User: The target is a helix-turn-helix domain protein, and the binder is an antibody Fv.

Target sequence: MSKVKHKIHYSKLKLARIRAGISQQELSDRSGVPVKSIGNLEQLRRDINRCRVDIVFRLAQALDCSMEDLLDLEKVSYKKG

Starting binder: VH: QVQLQESGPGLVKPSETLSLTCTVSGFPVLLYNWHWVRQAPGKGLEWLGVILGNGYTTYNTPFTSRLTISVDTSKNQFSLKLSSVTAADTAVYYCARSRQRGFDHWGQGTLVTVSS VL: EIVLTQSPDFQSVTPKEKVTITCRASQSVDNDLHWYQQKPDQSPKLLIKHASTLVSGIPSRFSGSGSGTDFTLTINSLEAEDAATYYCQQQYSLPVTFGQGTKLEIK

Computed backbone of the complex, before any changes:
């Protein structure tokens, strides 16, 4: 029974990087964000929602996506009951 | 409003360097990703490369040895240089912007003819 | 690199009819498929982004659908001003590629 679990967070950053077909080092070169920081964010050791906004912006620009595409927006979702 | 305008010589001799500039108005060039696309007469669209606002470039494989894309933030411009041109490089050249994939703004295009 | 193949290459169409243009990708591009209209002697204009999102200012007769490898651009009631060449484009993976184009003419 492999079950979809709410607590398993996909790293949106990792998915976006893999979609772009580039390594963590290449993303680091493009964005100016240290490769160690990218690794920690992708492995969910650091919460990307708590990163400095300029770091998220540089990653998004390098991946040609929006900052919202990289943030964990399910934690801020609006629901109507 | 973001607007893009290509400029540069319309005629280039074979073996010389084609040089174009895209002038951007409405937004700082630093904030977006900037592309060059060309279209040979009667043909389809061909992507040449991209420059990020921070100056990082990626070129389409056939052009990696001949193409240089650069950005000048003080003039809010980005530029294309294509060396060693031949008649096969005759095309309309477009600059374009992307922000979230897809090219939402294009310049008007400029025809460059490679001829002696 | 990802090859985009459009069909048909050319179509002559009567005004007010429905037009369907397809784009097939050589591998999945998710929804990273965009449609452009290029009228004679003009630059391309983005119509549909991300497979199905209509760009602001584009008439609602244009729509897009599909995901993965198979995509469709639809013009529900063709107008004379829609005579143009239409291109699909992916930016899922570099290099950016375009379909070969579909030319629409009015009968």
């Amino acid at each position: 029974m492999s079950k979809v679990k709410h607590k398993i967070h996909y790293s949106k950053l990792k998915l976006a990087r893999i979609r772009a077909g580039i390594s963590q080092q290449e993303l680091s070169d493009r964005s100016g964000v240290p490769v160690k920081s990218i690794g920690n964010l992708e492995q969910l050791r650091r919460d990307i929602n708590r990163c400095r906004v300029d770091i998220v912006f540089r990653l998004a620009q390098a991946l040609d996506c929006s900052m919202e595409d990289l943030l964990d927006l399910e934690k801020v979702s609006y629901k109507k009951g | 409003q973001v607007q893009l305008q290509e400029s540069g010589p319309g005629l280039v001799k074979p073996s010389e360097t084609l040089s174009l500039t895209c002038t951007v108005s409405g937004f700082p060039v630093l904030l977006y990703n900037w592309h060059w696309v060309r279209q040979a007469p009667g043909k389809g669209l061909e992507w040449l490369g991209v420059i990020l606002g921070n100056g990082y470039t990626t070129y389409n494989t056939p052009f990696t040895s001949r193409l240089t894309i650069s950005v000048d933030t003080s003039k809010n411009q980005f530029s294309l240089k294509l060396s060693s041109v031949t008649a096969a490089d005759t095309a309309v050249y477009y600059c374009a912007r992307s922000r979230q994939r897809g090219f939402d703004h294009w310049g008007q295009g400029t025809l460059v003819t490679v001829s002696s | 690199e990802i090859v985009l193949t459009q069909s048909p290459d050319f179509q002559s169409v009567t005004p007010k009819e429905k037009v369907t243009i397809t784009c097939r990708a050589s591998q999945s591009v998710d929804n990273d498929l965009h449609w452009y209209q290029q009228k004679p002697d003009q630059s391309p204009k983005l119509l549909i982004k991300h497979a199905s999102t209509l760009v602001s200012g584009i008439p609602s007769r244009f729509s897009g659908s599909g995901s993965g490898t198979d995509f469709t651009l639809t013009i529900n009631s063709l107008e004379a001003e829609d005579a143009a060449t239409y291109y699909c484009q992916q930016q899922y993976s570099l290099p950016v590629t375009f379909g070969q184009g579909t030319k629409l003419e009015i009968k």

Which part of the target is in play?

Reply: The site spans target helix residues Ile18 to Ala20, Asp29 to Ser31, Phe57 and Gln61 to Leu63, plus loop residues Gly21 and Asp64 to Ser66. HC and LC mark the binder's heavy and light chains, each numbered sequentially. All structures and binding effects here are inferred by computation, not measured.

User: Taking the starting binder as the reference, what's the verdict on HC N33M, R99S and R101K with LC D32N?

Reply: Unfavourable, with weaker predicted binding. Neither design has a reliable placement on the target, so contacts cannot explain the difference. The reference stays.

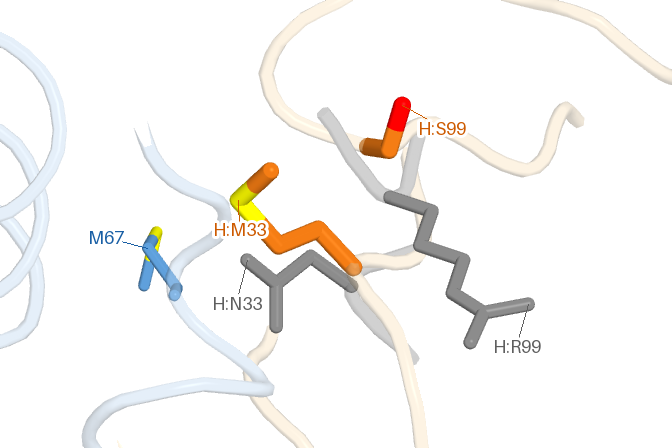
HC N33M and R99S near target Met67, with the old binder overlaid on the new pose, old side chains gray, new ones orange and target residues blue. Dashes in these pictures mark polar contacts in a single prediction; the text goes by what most predictions agree on, which may be fewer bonds.

User: Following HC N33L alone, how does the candidate compare?

Reply: It is predicted to bind worse than the reference and is dropped. Leucine replaces a polar amide with a similarly sized hydrocarbon, but both poses are too uncertain to show what that costs.

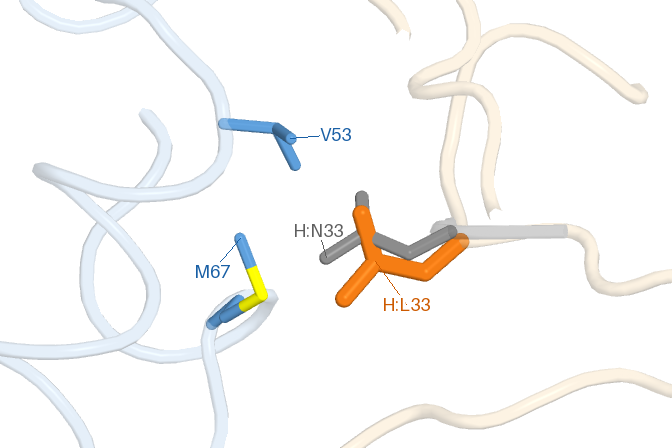
HC N33L near target Val53 and Met67, with the old binder overlaid on the new pose.

User: Does LC Y92L improve recognition of the target?

Reply: Yes, predicted recognition improves. The previously uncertain binder now takes a defined position, with LC Leu92 in CDR-L3 resting against target Arg19. A compact aliphatic group may suit the hydrocarbon stem of that arginine. This candidate becomes the reference.

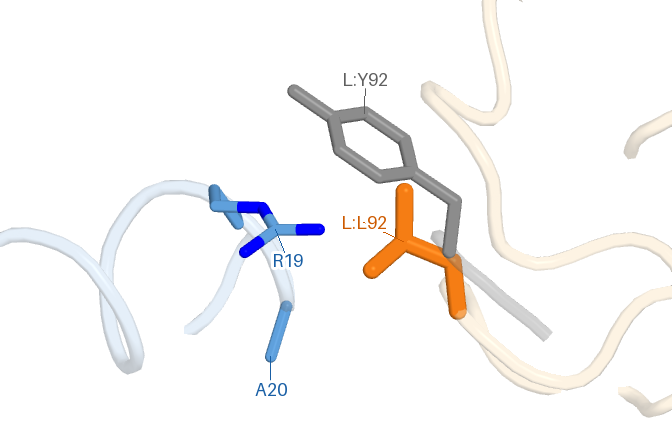
LC Y92L beside target Arg19 and Ala20.

User: How do HC Y56T, S98T, Q100L and R101E together alter the interaction?

Reply: The modelled interaction is greatly diminished, and the candidate is discarded. In the reference, HC Tyr56 in CDR-H2 hydrogen-bonds to target Glu26 and lies against Asp29 and Arg30. In CDR-H3, HC Ser98 and the backbones of HC Gln100 and Arg101 all bond to target Asp64. The candidate has no dependable pose. Glutamate beside that aspartate could be repulsive, but no single substitution can be blamed.

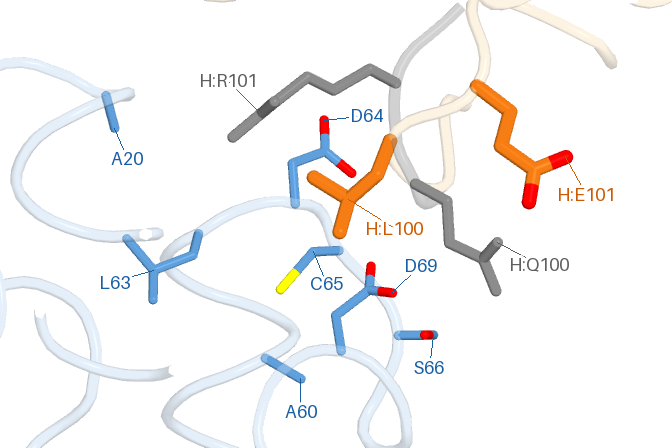
HC Q100L and R101E overlaid on the earlier pose, near target Leu63, Asp64, Cys65 and Ser66.

User: What's the verdict on HC L30F, N54S and S98R with LC L94E?

Reply: Strongly unfavourable, with much weaker computed binding. In the reference, the HC Leu30 backbone bonds to target Gln61, HC Asn54 to the target Arg30 backbone, and HC Ser98 to target Asp64, while LC Leu94 grazes target Arg30. The candidate cannot be placed reliably. Arginine may be too large for the serine's spot despite its complementary charge, though the substitutions are not separated. None is kept.

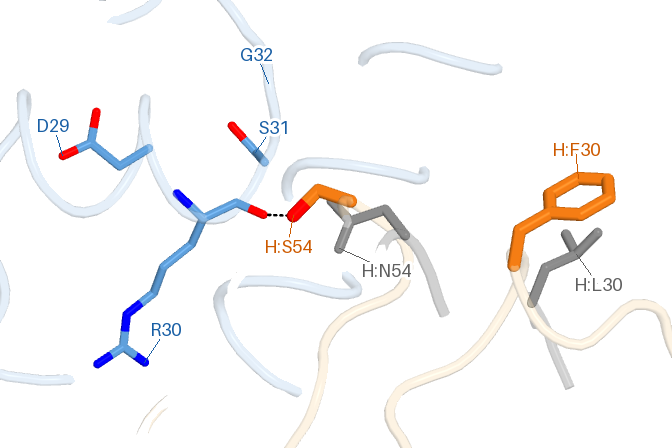
HC N54S and L30F with target Asp29, Arg30, Ser31 and Gly32.

User: After HC N33R, how does binding compare with the reference?

Reply: It is predicted to be far worse, so asparagine stays. HC Asn33 in CDR-H1 hydrogen-bonds to both the target Gln61 backbone and target Asp64, and with arginine the pose becomes uncertain. A short polar group probably fits here in a way a long one cannot, which also agrees with leucine's earlier result.

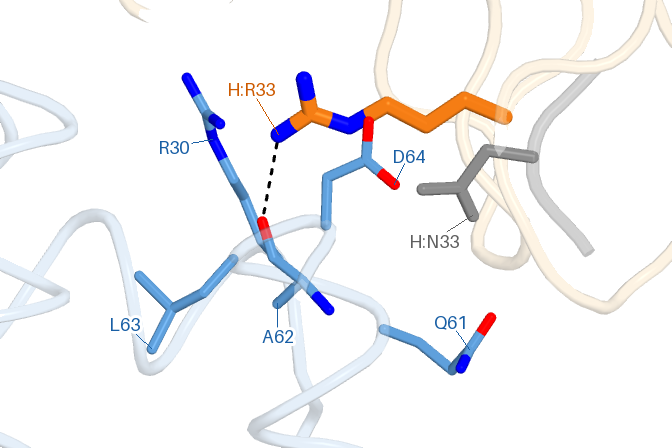
HC N33R with target Arg30 and Gln61 to Asp64.

User: Does LC L92F confer better recognition?

Reply: No, predicted recognition worsens. LC Leu92 sits against target Arg19, whereas the phenylalanine candidate finds no settled position. Since tyrosine also does worse, the difficulty seems to be the aromatic ring rather than the hydroxyl. Leucine is retained.

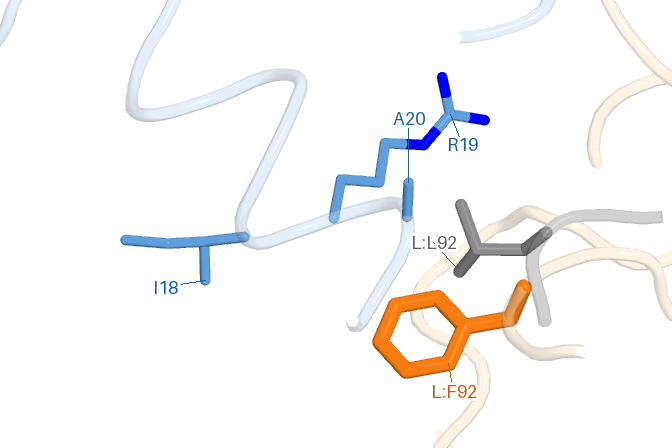
LC L92F with target Ile18, Arg19 and Ala20.

User: State how LC S93R alters the interaction.

Reply: The predicted interaction is greatly enhanced. LC Ser93 in CDR-L3 only brushes target Ala20. Arginine packs against that residue and hydrogen-bonds to the backbone of target Ile18 and Arg19. Its length and guanidinium group plausibly let it reach carbonyls exposed at the end of the helix. This is the new reference.

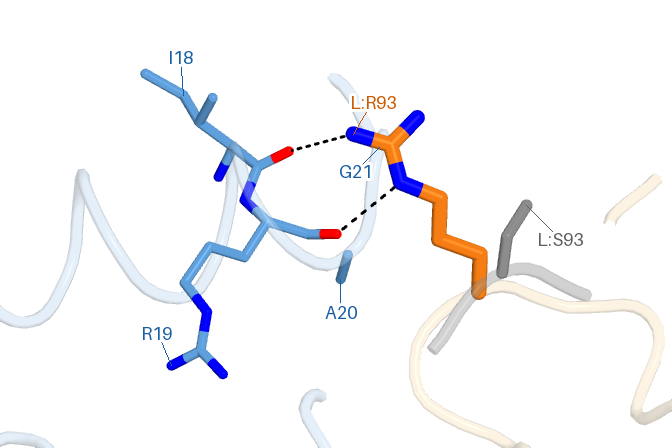
LC S93R beside target Ile18 to Gly21.

User: What's the verdict on HC L30I and Q100T with LC L92Y and R93K?

Reply: Very unfavourable, with far weaker binding expected, so the reference holds. HC Ile30 preserves the backbone bond to target Gln61, and LC Tyr92 still meets target Arg19. HC Thr100 keeps contact with target Cys65 but loses Ser66 and the bond to Asp64. LC Lys93 gives up arginine's bonds and packing, merely skimming target Gly21. That loss is a plausible cause, but the other substitutions may contribute.

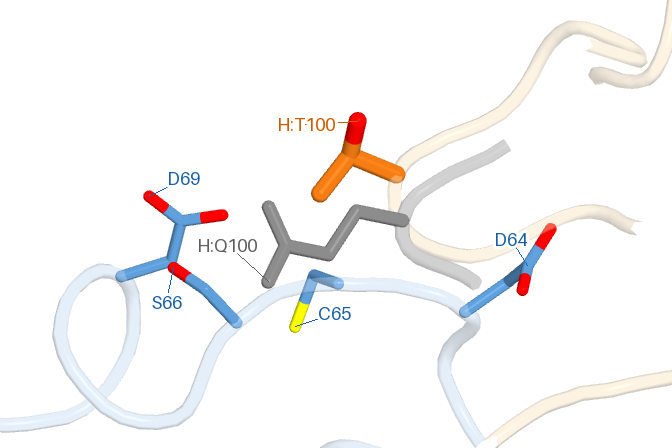
HC Q100T with target Asp64, Cys65, Ser66 and Asp69.

User: Following HC R99Y, how does the candidate compare?

Reply: It is modelled to bind better and becomes the reference. HC Arg99 in CDR-H3 hardly reaches target Asp64, and tyrosine makes only glancing contact with target Asp64 and Ser66. Elsewhere, LC Asp32 gains a salt bridge to target Arg19, HC Gln100 stops packing against target Ser66, and hydrogen bonds from LC Gln91 and the HC Arg101 backbone to target Asp64 are lost. These mixed changes do not clearly explain the gain.

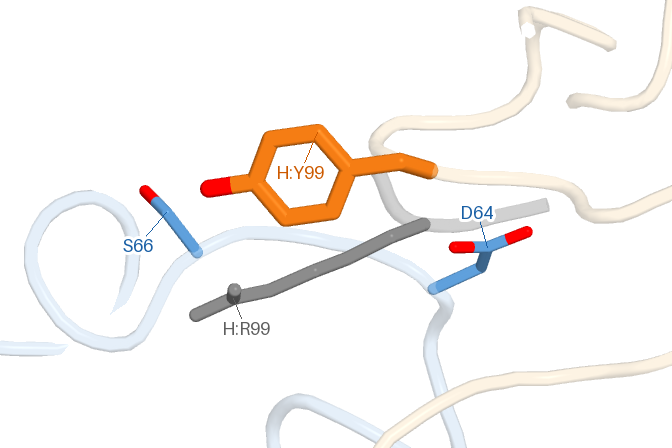
HC R99Y near target Asp64 and Ser66.

User: Does HC Q100T by itself improve recognition?

Reply: No, predicted recognition is essentially unaffected. Threonine keeps the backbone bond to target Asp64 and adds packing against target Cys65 and Ser66. LC Gln91 regains its bond to target Asp64, while LC Asp32 loses its salt bridge. The changes may offset each other, and the reference stays.

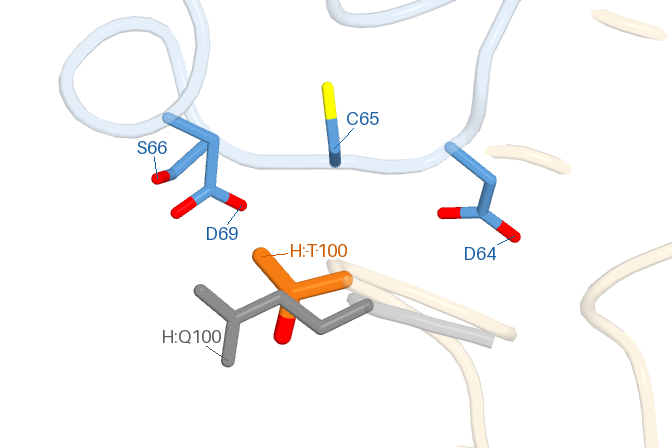
HC Q100T beside target Asp64, Cys65, Ser66 and Asp69.

User: How do HC L31Y and Q100T with LC D30W and Q91G alter the interaction?

Reply: The computed interaction is enhanced, and all are carried forward. HC Tyr31 in CDR-H1 lies against target Phe57, as leucine does. HC Thr100 adds a bond between its backbone and that of target Asp64, and contacts target Cys65. In CDR-L1, LC Trp30 keeps aspartate's packing against target Arg19 without the salt bridge. LC Gly91 gives up a marginal contact with target Asp64.

Elsewhere, HC Arg101 regains its backbone bond to target Asp64 and no longer sits near the like-charged target Arg19. LC Leu92 picks up target Ala20, and LC Asp32 loses its salt bridge. Broad aromatic faces and a better-seated CDR-H3 may outweigh the lost charge pairs, but the credit belongs to the group.

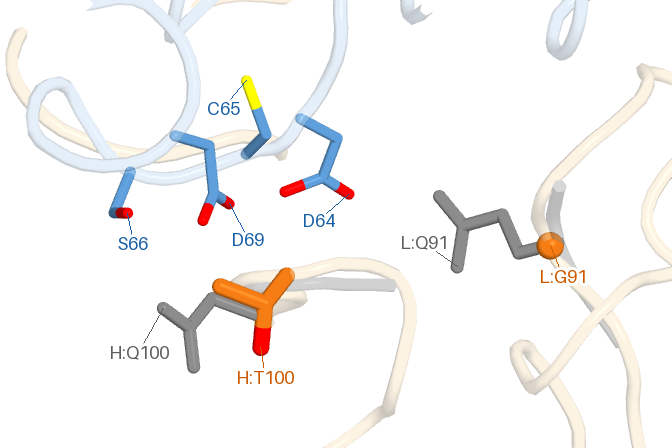
HC Q100T and LC Q91G with target Asp64, Cys65, Ser66 and Asp69.

User: What's the verdict on HC Y99A?

Reply: Neutral, with predicted binding about unchanged. Tyrosine only skirts target Asp64 to Ser66, and alanine just Asp64, while HC Thr100 loses its bond to that residue's backbone. The ring seems dispensable, so the earlier gain here may come from removing arginine. The reference keeps tyrosine.

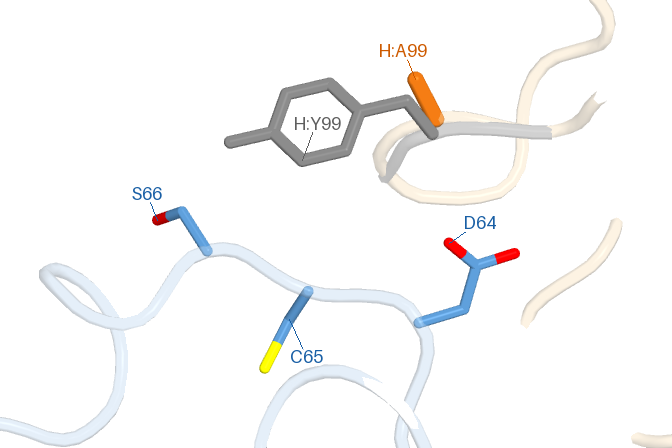
HC Y99A near target Asp64, Cys65 and Ser66.

User: With HC L52M, how does the candidate compare?

Reply: It is expected to bind comparably. Either side chain at this CDR-H2 position nestles against target Arg30, Gln61 and Ala62, suggesting that both supply adequate hydrophobic bulk. HC Arg101 loses its backbone bond to target Asp64 without evident cost. Leucine stays.

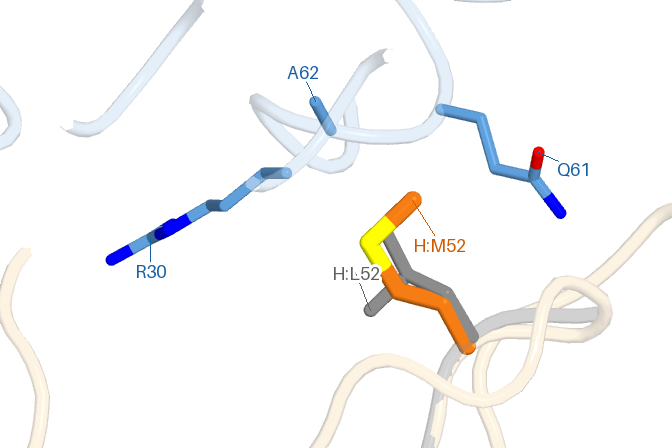
HC L52M beside target Arg30, Gln61 and Ala62.

User: Does HC R101K improve recognition?

Reply: No, modelled recognition is about the same, and arginine remains. Lysine preserves the bond to the target Leu63 backbone and the contacts with target Asp64, adding a bond to the latter's backbone. Meanwhile, HC Thr100 loses its bond to that backbone, and LC Leu92 its packing against target Ala20. Either long, positive donor appears to serve.

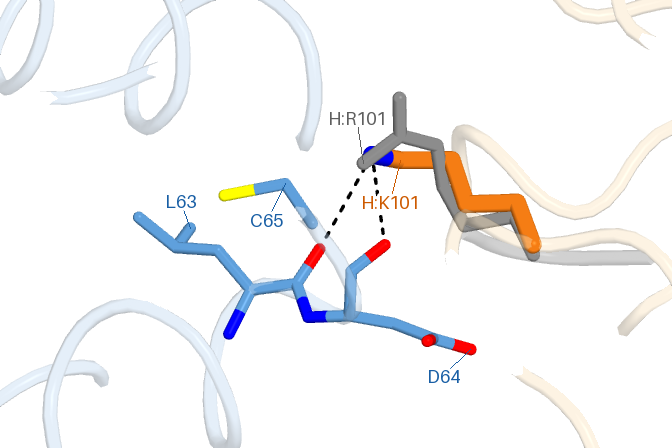
HC R101K beside target Leu63, Asp64 and Cys65.

User: Which design is best overall?

Reply: The one carrying HC L31Y, R99Y and Q100T with LC D30W, Q91G, Y92L and S93R. It has a confidently modelled interface and is predicted to bind far better than the start.

Its sequence: VH: QVQLQESGPGLVKPSETLSLTCTVSGFPVLYYNWHWVRQAPGKGLEWLGVILGNGYTTYNTPFTSRLTISVDTSKNQFSLKLSSVTAADTAVYYCARSYTRGFDHWGQGTLVTVSS VL: EIVLTQSPDFQSVTPKEKVTITCRASQSVWNDLHWYQQKPDQSPKLLIKHASTLVSGIPSRFSGSGSGTDFTLTINSLEAEDAATYYCQQGLRLPVTFGQGTKLEIK

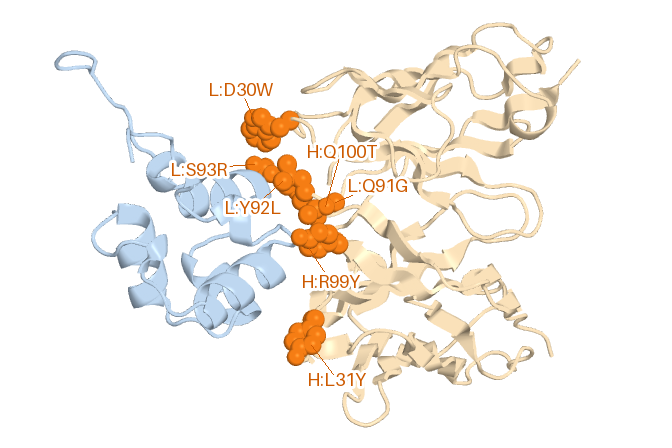
The whole final complex, with the target pale blue, the binder pale orange and side chains that differ from the start as orange spheres.

User: What does this target want from a binder?

Reply: Around target Ile18 to Gly21, the predictions favour LC Arg93 for reaching the backbone and aliphatic LC Leu92 for packing. LC Trp30 against target Arg19 and HC Tyr31 against target Phe57 are supported only as part of a group.

Around target Gln61 to Asp64, they favour small polar side chains at HC Asn33 and probably HC Ser98, backbone bonds from CDR-H3, and arginine or lysine at HC 101. Near target Arg30, leucine or methionine suits HC 52, alongside hydrogen bonding from HC Asn54 and packing from HC Tyr56.

They disfavour aromatic rings at LC 92 and arginine at HC 33 or 99. A nearby opposite charge is not enough reason to add arginine: its predicted benefit comes where it has room and hydrogen-bond partners within reach.